Engineer: The target is a RES domain protein from Deinococci: MPRLQAWRLVTRHRAETAFDGEGSFRYGNRWNHPGARVVYLASTASLAALEVLIHAESYAELPEYLAFPVTFDAELVLDPPRLPPDWRADPAPPSTKELGSRWAAEGASVLLRVPSAVVPWEHNYVLNVSHPQYRRVHVGEPRPFAFDPRLLKG

The starting minibinder is: MRRPRTEAEAVREFERAARRALRRVRREAPGDEALLEREREREVIDLVRRYVFSSGGAGPGDPEDLAERLARKWRRLVR

Predicted complex (target, then binder):
Amino acid sequence: MPRLQAWRLVTRHRAETAFDGEGSFRYGNRWNHPGARVVYLASTASLAALEVLIHAESYAELPEYLAFPVTFDAELVLDPPRLPPDWRADPAPPSTKELGSRWAAEGASVLLRVPSAVVPWEHNYVLNVSHPQYRRVHVGEPRPFAFDPRLLKG
Amino acid sequence: MRRPRTEAEAVREFERAARRALRRVRREAPGDEALLEREREREVIDLVRRYVFSSGGAGPGDPEDLAERLARKWRRLVR
Repeated sequence: MPRLQAWRLVTRHRAETAFDGEGSFRYGNRWNHPGARVVYLASTASLAALEVLIHAESYAELPEYLAFPVTFDAELVLDPPRLPPDWRADPAPPSTKELGSRWAAEGASVLLRVPSAVVPWEHNYVLNVSHPQYRRVHVGEPRPFAFDPRLLKG
Repeated sequence: MRRPRTEAEAVREFERAARRALRRVRREAPGDEALLEREREREVIDLVRRYVFSSGGAGPGDPEDLAERLARKWRRLVR
């Protein structure tokens, strides 16, 4: 059985709530409207870090992070049968939010594999933390992560 | 700026909206701490939702991190 690994990067002070899905539930994200309890994982730690950086105006005061490794059987992952043509749009389009929200509400799988809007040949995962099969997803020990000081020079 | 594209733009837009909300509360309901807290929560949620909707970010830019930053900014403005 192939196993996959993905990463979730959170600020250190939120380690205990890293997988409660509250952020997506309250605010939504590209692949969900508010109301879905999901968390987002990147296929690599470097992709996770890049996605944090792309939203920062200044790198001088980036906080300390923890990187959680997440492992799961590949069979728990659903690929969307068809991506909306505007999936990469900026701002995030209603189409991707509707796709992910429907997937989460229907409980079709515990993970949905989606392309990264930042590096489109790489993937992120949406993890439904309310799914009955969530217990089959392994969240490992977090590792301290700090951005390289050379990035922090600006 | 109609939709912020970066976190920094979001914070600047939030500051303007927060100052307007604070002036209104102080004028219309001075000393009403409960109203002040409700306005803080509303402004933070509204801005973060707009930023997430408009940013194009797909994940690890956790919107709770932005929400916490905005809440800290609000508390500084109240003083």

Analyst: All structures and binding outcomes here are computed, not measured.

Engineer: Consider the binder swaps Glu41→Gln and Ile45→Asn. Do they raise, lower, or preserve binding?

Analyst: They lower predicted binding sharply. In the starting binder's second helix, Glu41 forms a salt bridge with target Arg26, while Ile45 grazes target Arg26 and Tyr27. The variant cannot be placed reliably. Losing the charge, the hydrophobic side chain or both may be responsible.

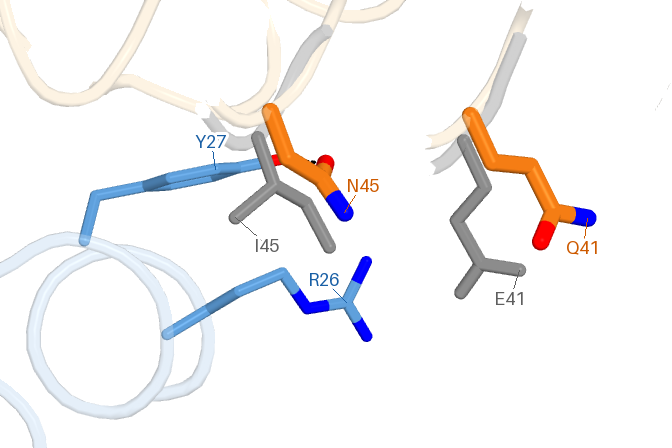
Glu41→Gln and Ile45→Asn near target Arg26 and Tyr27, with old side chains gray, new ones orange and target residues blue. In every panel, a dashed line is a polar contact in that particular model; a bond that most other predictions lack is treated as absent in the text.

Engineer: Is the Ser54→Ile and Pro60→Trp variant worth pursuing?

Analyst: No, it is predicted to bind worse. Binder Ser54, in helix 2, lightly touches target Asp90 and Pro91, and Pro60, in the following loop, brushes target Glu51 and Val52. The variant's position is uncertain, so crowding by the larger side chains is only a guess.

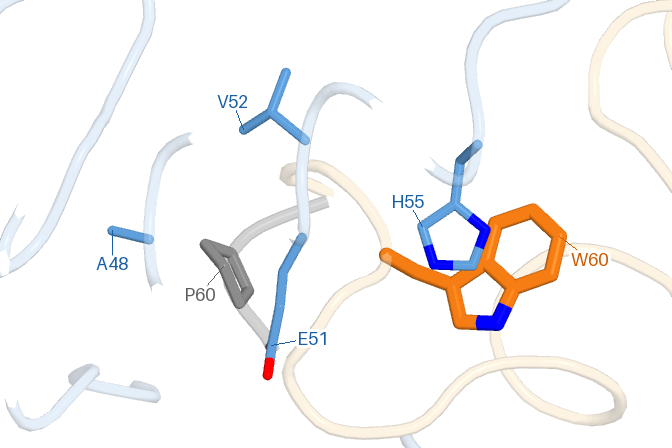
Pro60→Trp, overlaid on the earlier pose, with target Ala48, Glu51, Val52 and His55.

Engineer: Is Arg3→Gln with Ala67→Val an improvement or a regression?

Analyst: Neither; predicted binding is about level, so the starting design remains the current lead. Binder position 3 loses its contact with target Pro91, while either side chain at 67, in helix 3, rests against target Tyr27. The binder shifts, and its Val52 and Phe53 replace Val48 and Arg49 against that ring, perhaps offsetting the losses.

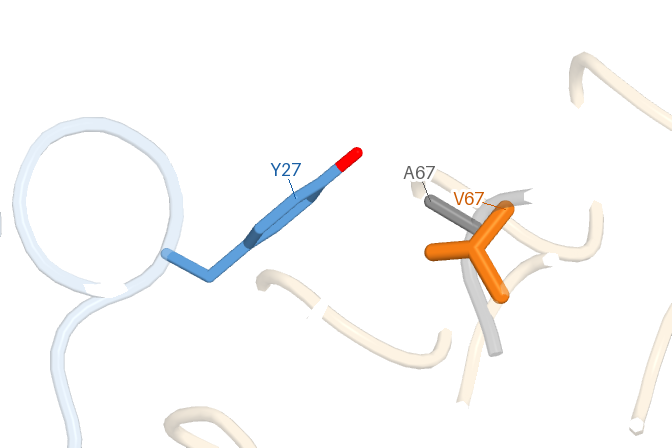
Ala67→Val beside target Tyr27.

Engineer: Consider Val48→Arg with Ser55→Trp. What happens to binding?

Analyst: It is predicted to fall steeply. Binder Val48, in helix 2, sits against target Tyr27, and loop residue Ser55 skims target His55. No dependable arrangement emerges for the variant. A long, charged arginine may disrupt the hydrophobic contact, or the tryptophan may not fit.

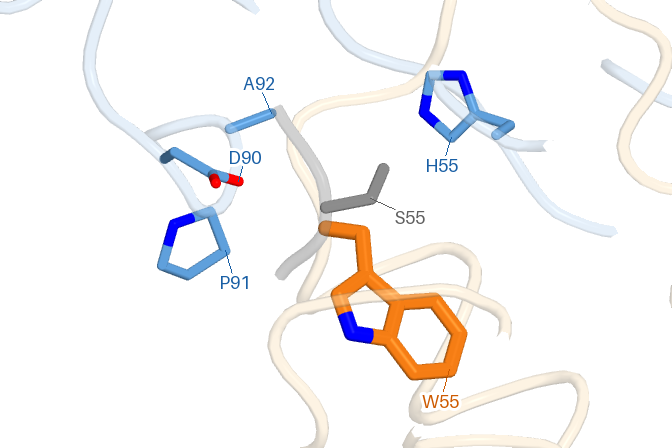
Ser55→Trp with target His55, Asp90, Pro91 and Ala92.

Engineer: Is Glu7→His with Pro60→Ala worth pursuing?

Analyst: Yes, it is predicted to bind far better and becomes the current lead. In the binder's first helix, Glu7 only grazes target His55, whereas His7 lies against it and makes a backbone-to-backbone hydrogen bond. Binder Ala60 settles against target Glu51, which also bonds to the backbone of binder Gly59. The pose shifts, and binder Arg3 pairs with target Asp90. Removing proline's rigid ring may let the loop fit closer, though either swap could drive the gain.

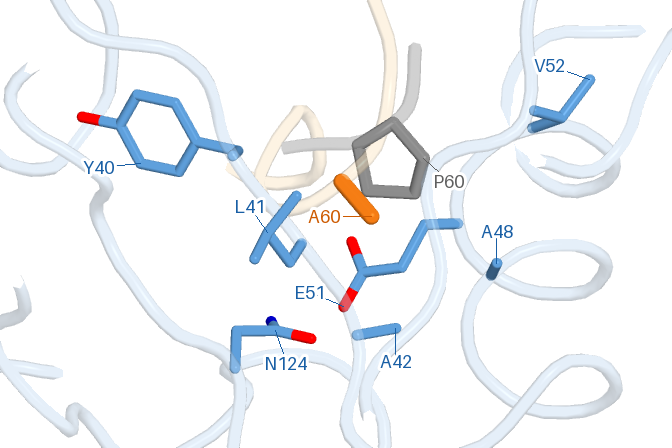
Pro60→Ala among target Tyr40, Ala42, Ala48, Glu51 and Val52.

Engineer: Is Glu9→Asp with Arg69→Ile an improvement or a regression over the current lead?

Analyst: A predicted regression. Binder Arg69, in helix 3, makes a salt bridge with target Glu61 that isoleucine cannot. Shortening binder Glu9 removes a close approach of like charges with target Glu57, but the salt bridges of binder Arg3 and Arg12 also disappear. The lost pairings probably outweigh the relief.

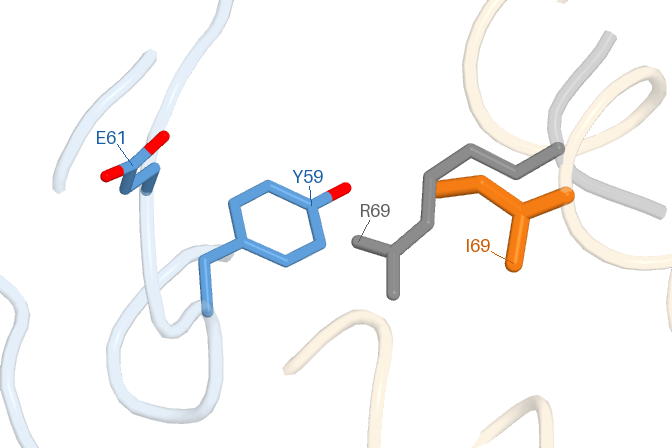
Arg69→Ile near target Tyr59 and Glu61.

Engineer: Consider Arg5→His and Ala60→Leu. Do they raise, lower, or preserve binding?

Analyst: They lower modelled binding. In the binder's opening loop, position 5 loses its salt bridge to target Asp90, as does Arg3. Binder Leu60 meets target Tyr40 and Ala48 instead of Glu51. A small residue may suit position 60 best, but the lost charge pairs could also explain the drop.

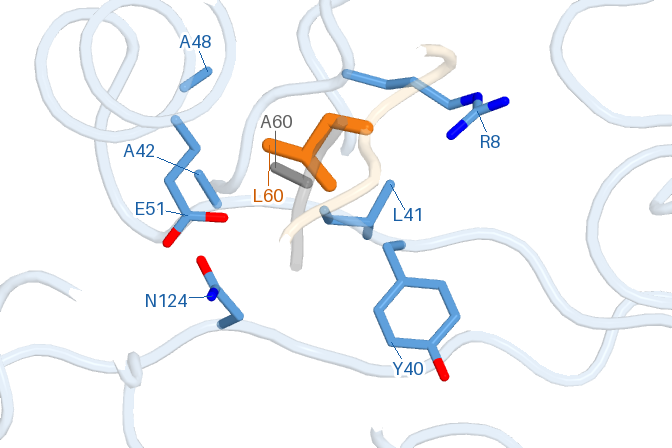
Ala60→Leu among target Tyr40, Ala42, Ala48 and Glu51.

Engineer: Is Pro4→Leu with Glu68→Asp worth pursuing?

Analyst: Yes, it is expected to bind better, and both swaps join the current lead. Neither residue at binder position 4 holds a steady contact. In helix 3, the shorter Asp68 keeps the hydrogen bond to target His13 and the salt bridge to target Arg14. Binder Asp62 and Asp65 actually lose their bridges to that arginine, so the contacts don't explain the gain.

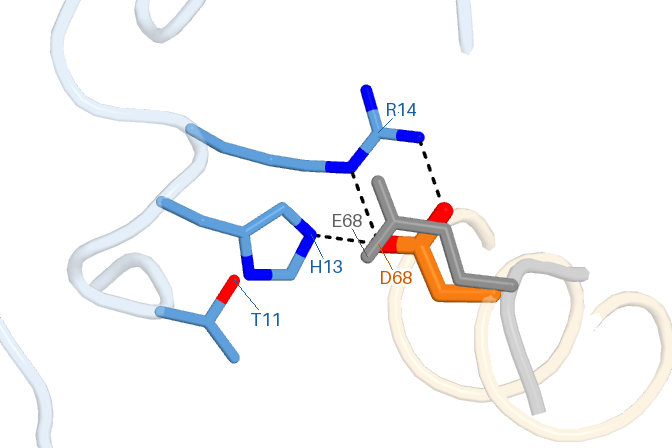
Glu68→Asp beside target Thr11, His13 and Arg14.

Engineer: Is Arg5→Lys with Val44→Ala an improvement or a regression?

Analyst: A regression in predicted binding. Binder position 5 now has only a glancing contact with either side chain, and Ala44, in helix 2, loses valine's faint touch on target Tyr27. The binder moves, breaking its Arg3 bridge to target Asp90 and its Thr6 hydrogen bond to target Glu57, so the cost may be indirect.

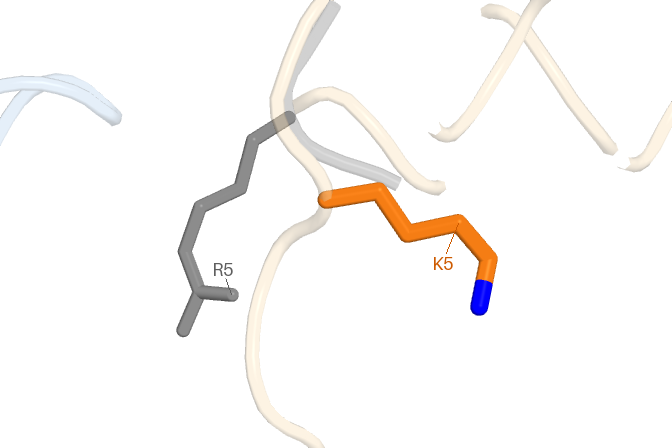
Arg5→Lys, with the old binder overlaid on the new pose and no target residue close enough to draw.

Engineer: Consider Val44→Phe with Gly57→Ile. Does binding rise, fall or hold?

Analyst: It falls heavily in the prediction, with no trustworthy placement for the variant. Binder Val44 just reaches target Tyr27, and loop residue Gly57 skirts target Asn29, Arg30 and Ala92. Both swaps add bulk, and glycine allows backbone angles that isoleucine resists, so crowding or loop distortion is plausible.

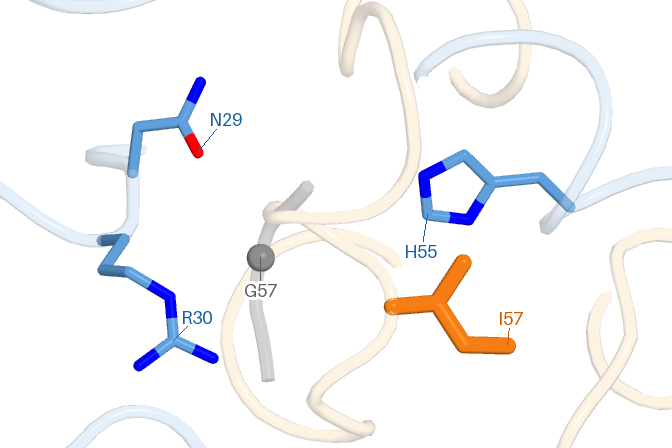
Gly57→Ile, overlaid on the earlier pose, near target Asn29, Arg30 and His55.

Engineer: Is Gly56→Val with Gly59→Val worth pursuing?

Analyst: No, computed binding is far worse. These binder glycines make backbone hydrogen bonds to target Arg30 and Asn29, respectively. The valines lose those bonds and lean on target Asp90 and Glu51. Hydrophobic contact with acidic residues seems a poor substitute, and branched side chains may strain the loop.

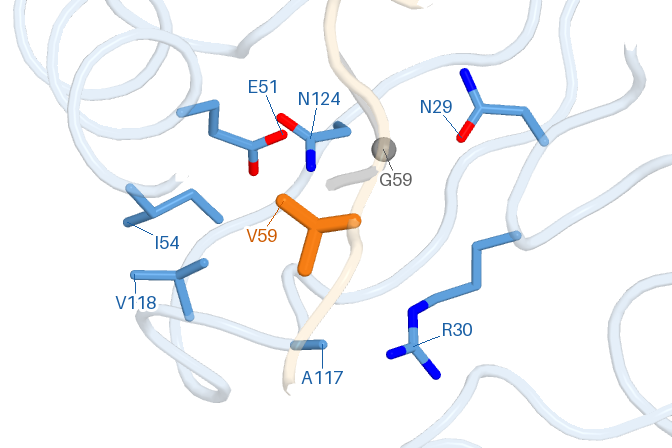
Gly59→Val with target Asn29, Arg30, Glu51 and Ile54.

Engineer: Is His7→Arg with Asp68→Glu an improvement or a regression?

Analyst: A large predicted regression. Binder Arg7 leaves target His55 for Glu57, while binder Thr6 and Ala8 lose their hold on that glutamate. Binder Glu68 keeps the same contacts as aspartate. That points toward position 7, although this trial doesn't isolate it.

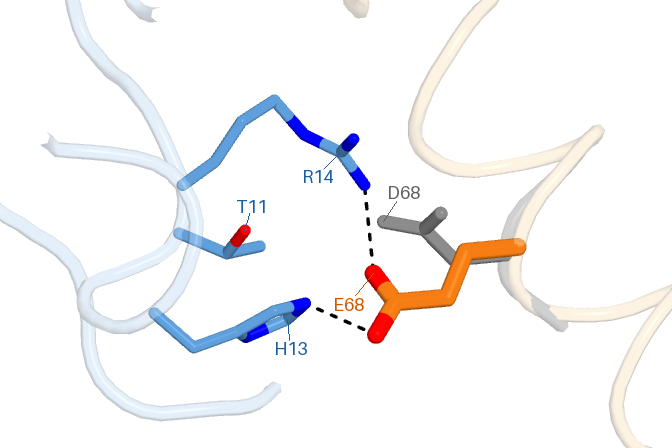
Asp68→Glu beside target Thr11, His13 and Arg14.

Engineer: Consider Phe53→Glu and Glu64→Gly. Do they raise, lower, or preserve binding?

Analyst: They raise predicted binding, and both enter the current lead. In helix 2, binder Phe53 only brushes target Pro91 and Ala92, whereas Glu53 forms a salt bridge with target Lys97. In helix 3, Gly64 gives up a bridge to target Arg14 and a hydrogen bond to target Gly23, but binder Asp62 and Asp65 regain their bridges to that arginine. Better charge pairing at either site may account for it.

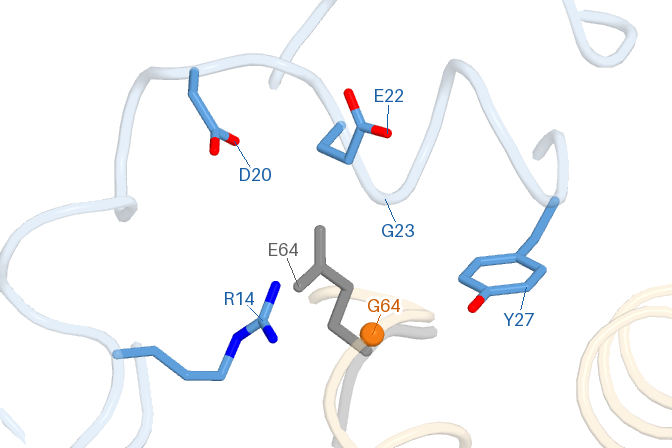
Glu64→Gly near target Arg14, Asp20, Glu22, Gly23 and Tyr27.

Engineer: Is Glu53→Phe with Ser55→Ile worth pursuing?

Analyst: No, it is predicted to bind much worse. Binder position 53 trades its bridge to target Lys97 for a backbone hydrogen bond with target Ala92. Binder Ser55 lies lightly by target Asp90 and Pro91, whereas Ile55 presses on target His55. The pose shifts, and binder Arg3 packs less well. The lost bridge probably matters, but isoleucine may add to the damage.

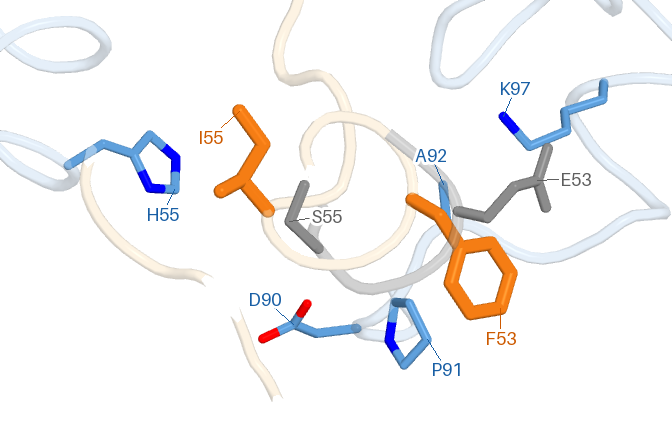
Glu53→Phe and Ser55→Ile with target His55, Asp90, Pro91, Ala92 and Lys97.

Engineer: Is Arg3→Glu with Arg49→Asn an improvement or a regression?

Analyst: A severe regression in modelled binding. Reversing the charge at binder position 3 removes its contacts with target Asp90 and Pro91. In helix 2, binder Arg49 bonds to the backbone of target Arg26 and lies along target Tyr27 and Pro34, a patch the shorter asparagine hardly reaches. Both losses may count, though the trial containing Arg3→Gln comes out level in an earlier design.

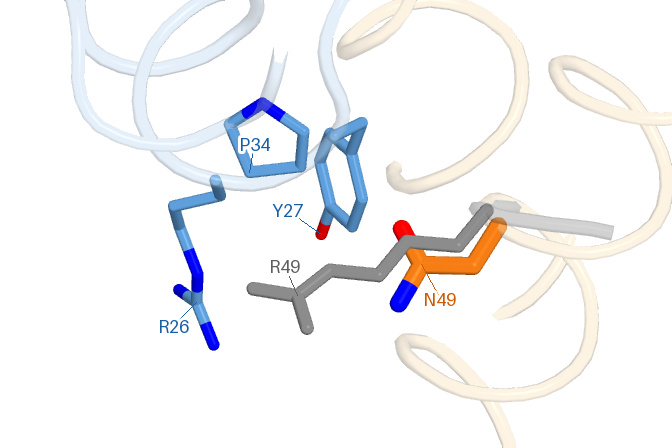
Arg49→Asn near target Arg26, Tyr27 and Pro34.

Engineer: Consider Val44→Leu with Val48→Ala. Does binding rise, fall or hold?

Analyst: It is predicted to fall sharply. Binder Val48 rests on target Tyr27 and Val44 grazes it, but neither replacement keeps a steady contact. Binder Val52 moves against the ring, while binder Arg3 loses target Asp90 and Pro91. Alanine may be too small at 48, though leucine could share the blame.

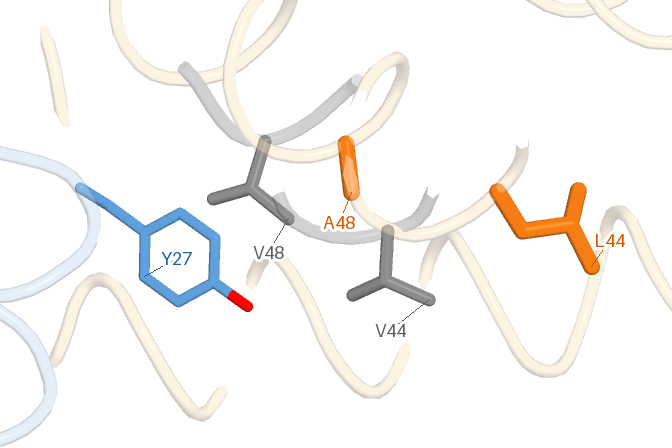
Val44→Leu and Val48→Ala beside target Tyr27.

Engineer: Which design is best overall?

Analyst: The one carrying Pro4→Leu, Glu7→His, Phe53→Glu, Pro60→Ala, Glu64→Gly and Glu68→Asp, which is predicted to bind far better than the start: MRRLRTHAEAVREFERAARRALRRVRREAPGDEALLEREREREVIDLVRRYVESSGGAGAGDPGDLADRLARKWRRLVR

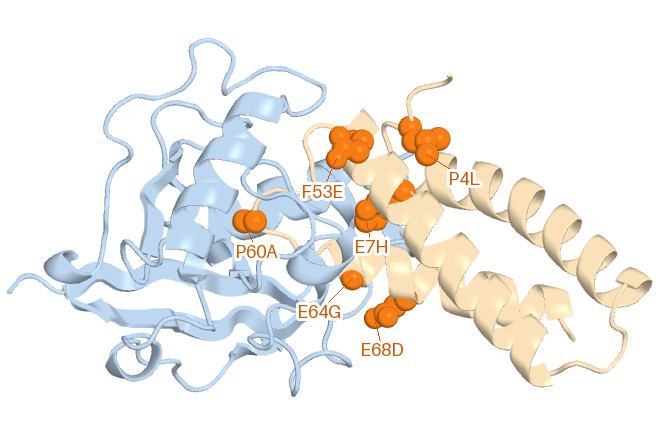
The final complex, with the target pale blue, the binder pale orange and side chains that differ from the start as orange spheres.

Engineer: What does this target want from a binder?

Analyst: The swaps come in pairs, so single-position preferences are inferences. The predictions favor nonpolar packing around target Tyr27, supplied by binder Ile45, Val48, Pro63 and Ala67 alongside the long Arg49. They favor histidine at binder position 7 against target His55, and a loop of small residues, Gly56 through Ala60, whose backbone bonds to target Asn29, Arg30 and Glu51.

Around these, they favor complementary charges. Binder Arg3, Arg12 and Arg69 meet target Asp90, Glu57 and Glu61, respectively. Binder Glu41 and Glu53 meet target Arg26 and Lys97, and binder Asp62, Asp65 and Asp68 surround target Arg14, where a further acid at binder position 64 appears dispensable. The predictions argue against adding bulk to the glycine-rich loop, shrinking or charging binder Val48, and giving up salt bridges with nothing to replace them.